Shaping a nanobody around a methyltransferase tryptophan

A tryptophan sits on a helix of the 6-O-methylguanine DNA methyltransferase from Prosthecochloris sp. GSB1, with a methionine and positively charged arginines as neighbours. This patch is the target for our nanobody. Nothing here is measured in a binding experiment: structures and outcomes alike are computed predictions.

Target sequence: MSPPPGTFHEKVYDLVRIIPRGKVSTYGIIAERLSLRSAARMVGWALNRADLSSVPAHRVVNRNGELTGKMHFSGKETMRNMLEAEGIAFRPDGTVDLDRHLFLFD

Starting nanobody: QVQLVESGGGLVQPGGRLRLSCAASGFIFSLELVQWYRQSPGTERELVAAIIIKDNYIDYGDSVKGRFTISRDNAKTTVYLEMNSLKPEDTATYYCSADIRKRQYWGRGTQVTVSS

The two are predicted to dock like this:
Amino acid sequence: MSPPPGTFHEKVYDLVRIIPRGKVSTYGIIAERLSLRSAARMVGWALNRADLSSVPAHRVVNRNGELTGKMHFSGKETMRNMLEAEGIAFRPDGTVDLDRHLFLFD
Amino acid sequence: QVQLVESGGGLVQPGGRLRLSCAASGFIFSLELVQWYRQSPGTERELVAAIIIKDNYIDYGDSVKGRFTISRDNAKTTVYLEMNSLKPEDTATYYCSADIRKRQYWGRGTQVTVSS
């Protein structure tokens, strides 16, 4: 059942849908945008339940660029592969190069 | 079938106290996330408080932080919202919701009215 309009889950999904191909944002930035600064874990919870056919949840990473949401995709490399197909650069430690790819919802 | 029932609403004076309950039944799997929302006519639902049962992670909306407390019973089938220092602005229908195995369920709501 879809969440009613104006619920936390739907607000998260609407923000994530705005993130363009080739960019990422973070759980914390999304939480701040929703006026719940301590709610980064809640953003992760909502994205764990997202319909991946309509919400580009692969474009959300943690503050260090780590792919902490990757276990919700069909294979352990699926999230990384989707981001690489969009032109996302990764640092040698496997994190997203946030200097190049971070989206701030300005 | 899953059922959430809110209770404890009513009329109270400014500065007063109420305790809302959200009683959950009809499920085989654990409650995972429980949220309290409120809504006044003509507005969107506002997230008031949330608890992730497994982690005991609790969060509050800015407008109620310090005044409201979310908690649960030992059996984790009832979640409470203790509301202190109530203001007219807290007047709303209060709804609980619960996530169980990636589905979100809603109660029918309980009215809270804060008026002199």

Residues are numbered sequentially along each chain, not by an antibody scheme. At the start, the binder's antigen-binding loops (CDRs) cover target Arg41, Met42, Trp45 and Arg49, while its framework meets the region around target Phe8. Each mutant is made from, and compared with, the working design, meaning the best so far.

Problem: What does a larger aromatic ring in CDR2, p.Tyr57Trp, do?

Solution: Predicted binding is about the same, so Tyr57 stays. Both rings rest against target Arg41 and Met42. Tryptophan gives up a hydrogen bond to the backbone of target Ser38 and adds contact with Ala39, apparently an even trade.

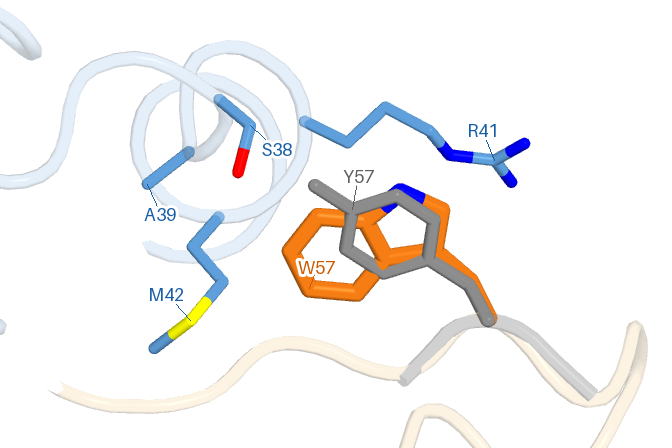
The p.Tyr57Trp mutation, old side chain gray and new orange, with target Ser38, Ala39, Arg41 and Met42 in blue. Here and below, any dashes link polar atoms that lie close in one sampled model; the discussion ignores those that don't recur across predictions.

Problem: How does a positive charge in CDR2, p.Ile52Arg, fare?

Solution: It is expected to hurt. Ile52 lies against target Arg41, Met42 and Trp45, whereas the mutant cannot be placed reliably. A long cation probably suits this greasy, positively charged spot poorly.

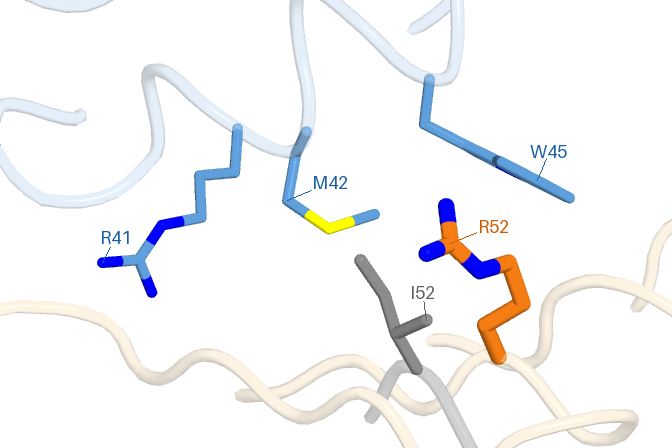
The p.Ile52Arg mutation beside target Arg41, Met42 and Trp45.

Problem: What happens with p.Glu32Asp and p.Leu33Ile in CDR1, plus p.Asp59Gly in CDR2?

Solution: The predicted gain is large, and this becomes the working design. The shorter Asp32 keeps the salt bridge to target Arg49 and the contact with Trp45, to which it now also hydrogen bonds. Ile33, like leucine, covers target Met42 and Trp45. Gly59 loses aspartate's hydrogen bonds to target Ser38 and the Ala39 backbone, but binder Asp62 now bonds to the target backbone at Ser35 and Arg37. Removing a side chain may let the framework settle against that loop, though no single mutation can take the credit.

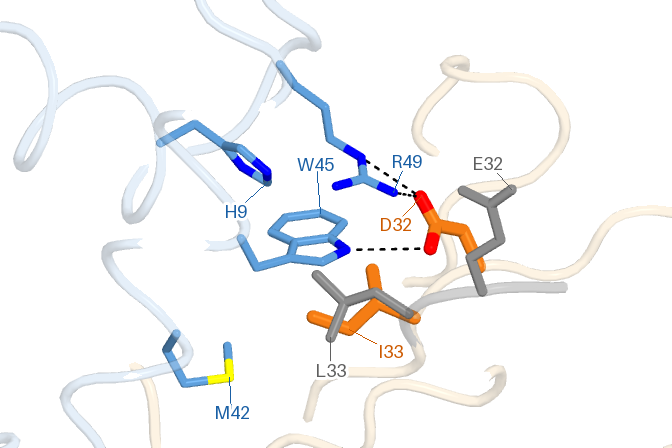
The p.Glu32Asp and p.Leu33Ile mutations with target His9, Met42, Trp45 and Arg49.

Problem: What about changing every CDR, with p.Asp32Ile, p.Tyr57His and p.Gln104Met?

Solution: Predicted binding is much weaker, and no dependable complex emerges. Isoleucine cannot reproduce Asp32's polar bonds to target Trp45 and Arg49, and histidine offers target Arg41 and Met42 a smaller ring. Either could matter, while binder Gln104 has no consistent contact to lose.

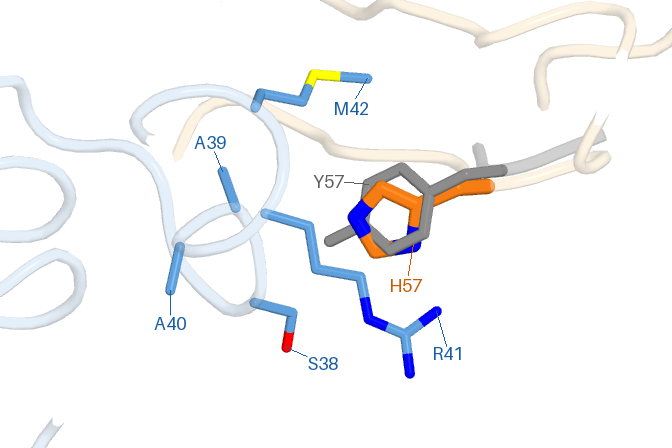
The p.Tyr57His mutation beside target Ser38 through Met42.

Problem: How do p.Ile33Pro in CDR1 and p.Tyr57Phe and p.Gly59Ala in CDR2 combine?

Solution: They make a far poorer predicted binder, with an uncertain placement. Proline may distort the backbone where Ile33 meets target Met42 and Trp45, but its effect is inseparable from the lost hydroxyl at 57 and the added methyl at 59.

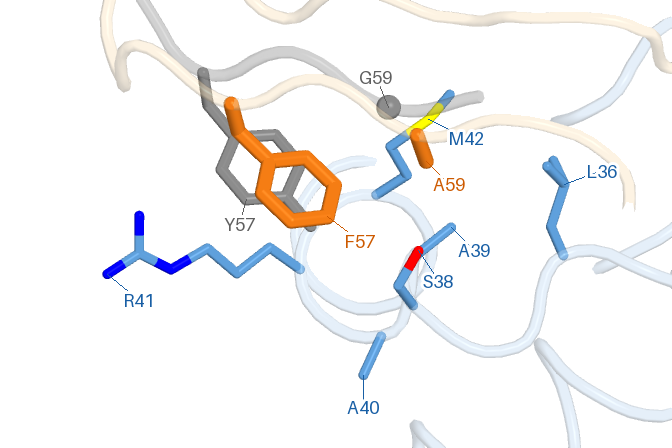
The p.Tyr57Phe and p.Gly59Ala mutations with target Leu36 and Ser38 through Met42.

Problem: Does reverting to the longer acid in CDR1, p.Asp32Glu, matter?

Solution: The prediction hardly moves, and Asp32 stays. Glutamate loses the hydrogen bond to target Trp45 but still touches its ring and pairs with Arg49, suggesting that this hydrogen bond is dispensable.

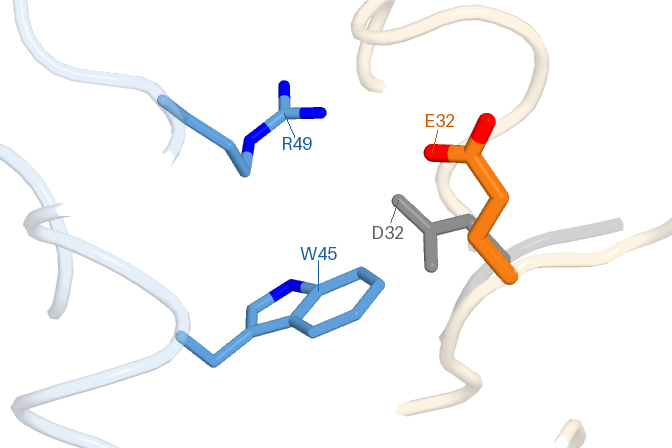
The p.Asp32Glu mutation with target Trp45 and Arg49.

Problem: What if p.Asp32Glu comes with p.Ile33Leu and, in CDR2, p.Ile58Thr?

Solution: The result is a predicted loss. Glu32 behaves as before, while Leu33 reaches target Trp45 but not Met42. Thr58, replacing a residue with no stable contact, only grazes target Ser38 and Met42, and binder Lys65 stops leaning on Ser38. Since p.Asp32Glu alone is neutral, suspicion falls on the other two mutations.

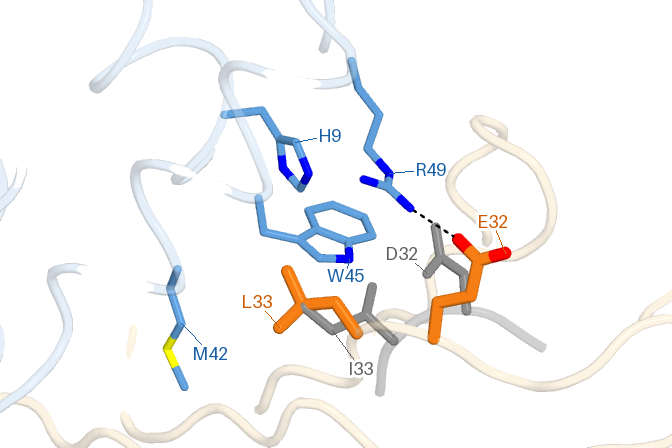
The p.Asp32Glu and p.Ile33Leu mutations near target His9, Met42, Trp45 and Arg49.

Problem: What follows from p.Ile52Val and p.Tyr57Lys in CDR2, with p.Lys102Ile in CDR3?

Solution: They are expected to hurt badly, and the nanobody docks differently. Val52 meets target Trp45 and Arg49 instead of Met42 and Trp45. Lys57 abandons target Arg41 and Met42 and merely brushes Trp45, while Ile102 skims target Gly6 and Thr7. Trading a ring for a positive charge beside Arg41 may encourage the shift.

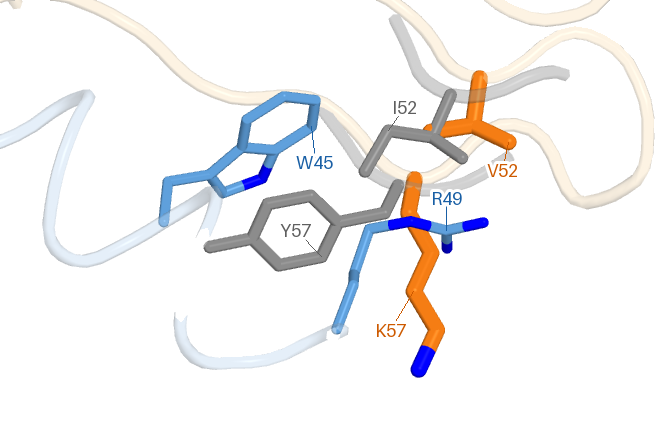
The p.Tyr57Lys and p.Ile52Val mutations with target Trp45 and Arg49, the old binder overlaid on the new pose.

Problem: What does lengthening an acid in CDR3, p.Asp99Glu, do?

Solution: Predicted binding is stronger, and Glu99 joins the working design. Aspartate only just reaches target His9 and Trp45. Glutamate lies against Trp45 and Arg49, hydrogen bonding to the first and forming a salt bridge with the second, while binder Asp32 gives up its own hydrogen bond to Trp45. The extra methylene seems to supply the missing reach.

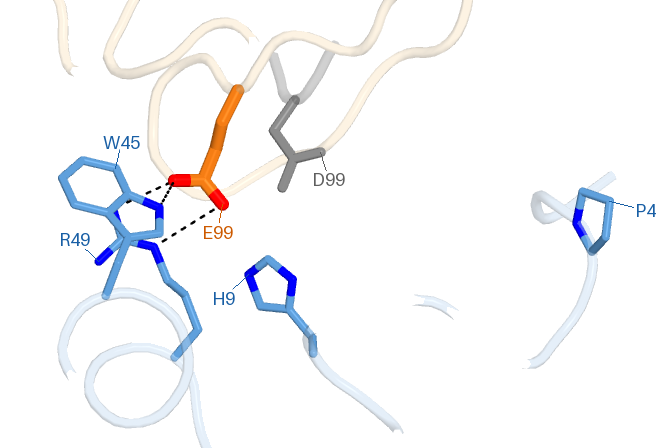
The p.Asp99Glu mutation among target Pro4, His9, Trp45 and Arg49.

Problem: How does CDR2 respond to p.Gly59Pro?

Solution: This mutant is a poorer predicted binder. Glycine scarcely meets target Ala39, whereas proline presses against Ser38, Ala39 and Met42. Elsewhere, binder Asp32 loses target Trp45 and the framework contacts rearrange. Filling this space may nudge the rest of the interface out of position.

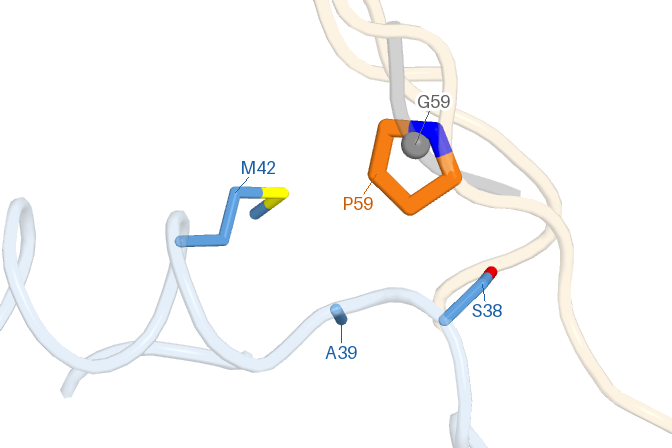
The p.Gly59Pro mutation beside target Ser38, Ala39 and Met42.

Problem: What is the effect of an aromatic ring in CDR1, p.Ile33Tyr?

Solution: Predicted binding weakens. Tyrosine contacts target His9 in place of Met42 and Trp45, and Trp45 also loses its contact with binder Asp32 and its hydrogen bond to Glu99. The ring is probably too bulky for isoleucine's niche.

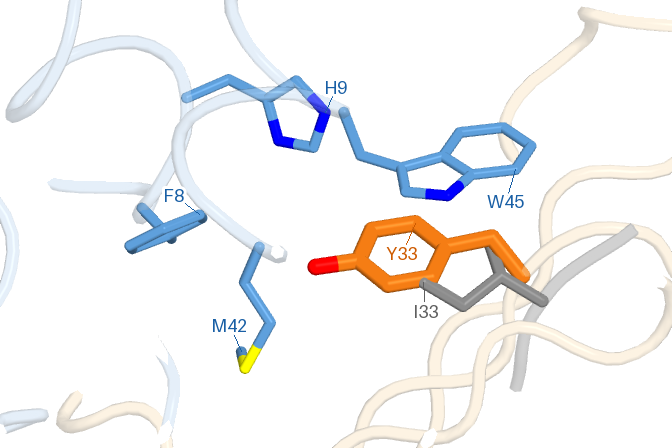
The p.Ile33Tyr mutation with target Phe8, His9, Met42 and Trp45.

Problem: And if p.Ile33Tyr is accompanied by p.Asp55Tyr and p.Tyr57Leu in CDR2?

Solution: The predicted loss is large, with no trustworthy pose. Beyond the change at 33, the binder sheds the acid that pairs with target Arg41 and the ring that covers Arg41 and Met42, plausibly compounding the damage.

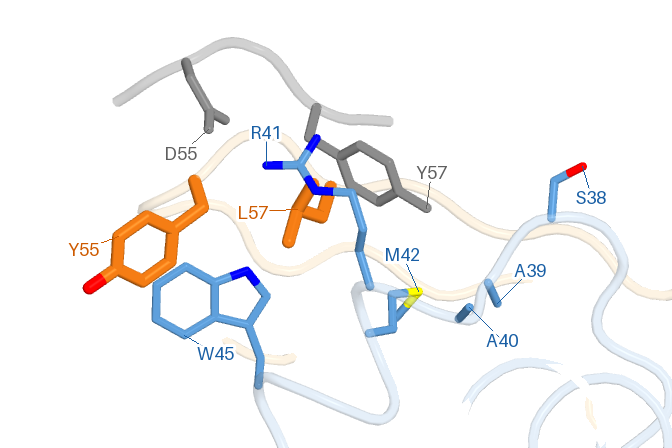
The p.Tyr57Leu and p.Asp55Tyr mutations near target Arg41, Met42 and Trp45.

Problem: How does a more polar CDR2 fare, with p.Asp55Glu, p.Ile58Ser and p.Gly59Asp?

Solution: It is expected to hurt considerably. Position 55 keeps the charge that pairs with target Arg41, Ile58 has no lasting contact, and aspartate refills the space near target Ala39. Crowding at 59 is possible, but the modelled complex is too uncertain to show a cause.

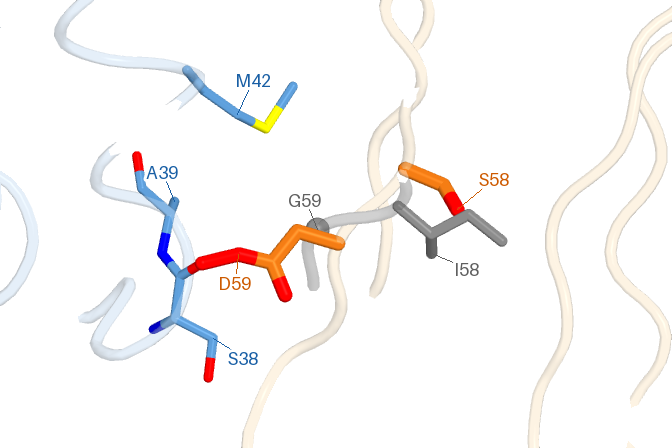
The p.Gly59Asp and p.Ile58Ser mutations with target Ser38, Ala39 and Met42.

Problem: What about a small polar residue in CDR2, p.Ile52Ser?

Solution: Predicted binding is far weaker. Serine still touches target Trp45, as isoleucine does, but binder Ile33 loses target Met42, Asp32 loses Trp45, and Glu99 loses its hydrogen bond. Isoleucine's hydrophobic bulk may hold the surrounding contacts in place.

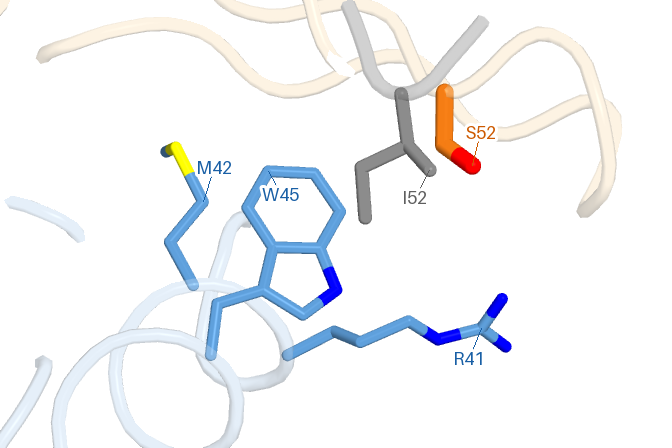
The p.Ile52Ser mutation beside target Arg41, Met42 and Trp45.

Problem: What comes of p.Ile52Ala and p.Tyr57Asp in CDR2, plus p.Glu99Met in CDR3?

Solution: A large predicted loss follows, and the binding mode is unresolved. The CDR2 mutations shrink the surface offered to target Arg41, Met42 and Trp45, and methionine cannot form Glu99's salt bridge to target Arg49. All three could contribute.

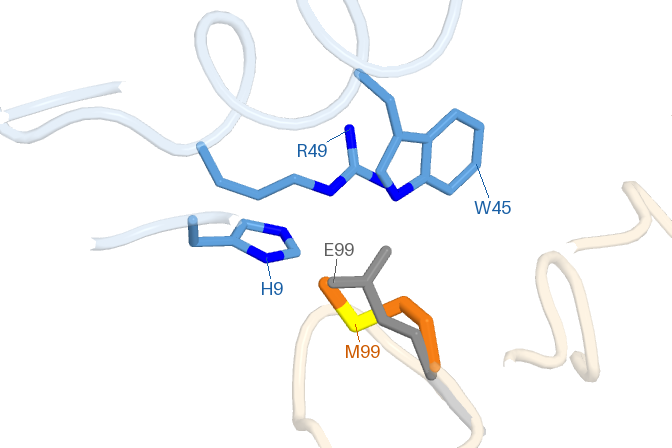
The p.Glu99Met mutation with target His9, Trp45 and Arg49, the mutant overlaid on the earlier design's pose.

Problem: How do p.Asp55Thr, p.Tyr57Phe and p.Gly59Arg act together in CDR2?

Solution: They give a much poorer predicted binder that finds no convincing position. Phenylalanine preserves a ring, but threonine removes the charge facing target Arg41, and arginine puts bulk and positive charge near target Ala39. Crowding and repulsion are both plausible.

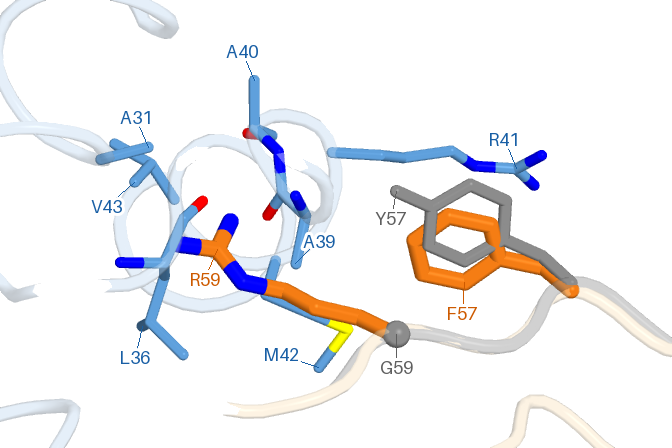
The p.Tyr57Phe and p.Gly59Arg mutations near target Leu36, Ala39, Arg41 and Met42, overlaid on the earlier design's pose.

Problem: What does p.Ile52Pro do in CDR2?

Solution: It is expected to hurt greatly. Proline keeps contact with target Trp45, yet binder Asp55 loses its salt bridge to target Arg41, Glu99 its hydrogen bond to Trp45, and Glu44 its packing against target Lys11. As with serine, touching the tryptophan seems insufficient without isoleucine's shape.

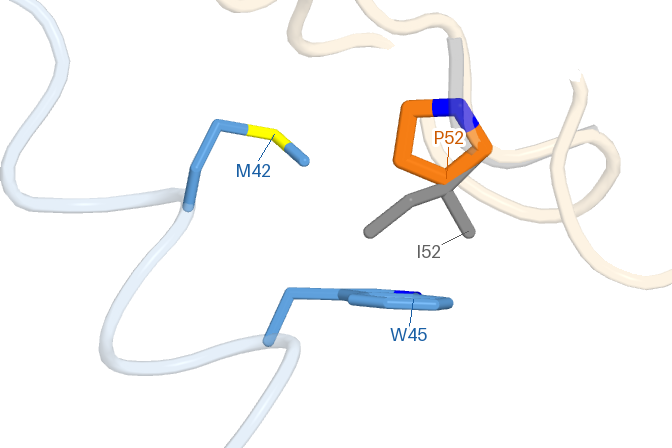
The p.Ile52Pro mutation with target Met42 and Trp45, the old binder overlaid on the new pose.

The best design overall carries p.Glu32Asp, p.Leu33Ile, p.Asp59Gly and p.Asp99Glu. It is a far better predicted binder than the start, although confidence in its modelled interface is moderate.

Final nanobody: QVQLVESGGGLVQPGGRLRLSCAASGFIFSLDIVQWYRQSPGTERELVAAIIIKDNYIGYGDSVKGRFTISRDNAKTTVYLEMNSLKPEDTATYYCSAEIRKRQYWGRGTQVTVSS

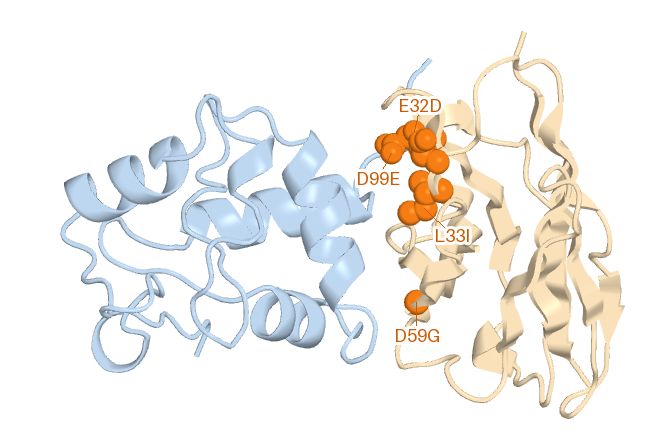
The final complex, target pale blue and binder pale orange, with side chains that differ from the start as orange spheres.

The predictions favor a compact hydrophobic centre with an acidic rim. Binder Ile33 and Ile52 cover the patch formed by target Met42 and Trp45, and tyrosine or tryptophan at 57 lies against target Arg41 and Met42. Around them, binder Asp55 pairs with Arg41, glutamate at 99 reaches Trp45 and Arg49, and either acid serves at 32. Glycine is favored at 59, perhaps leaving room for framework Asp62 and Lys65 to meet the target loop from Ser35 to Ser38. Framework Tyr37 and Leu47 cover target Phe8, and Glu44 pairs with target Lys11, though these positions go untested.

The predictions argue against serine, proline or arginine at binder position 52, a bulky ring at 33 and proline at 59. They also disfavor combinations that remove the acids or the aromatic ring facing the target's arginines.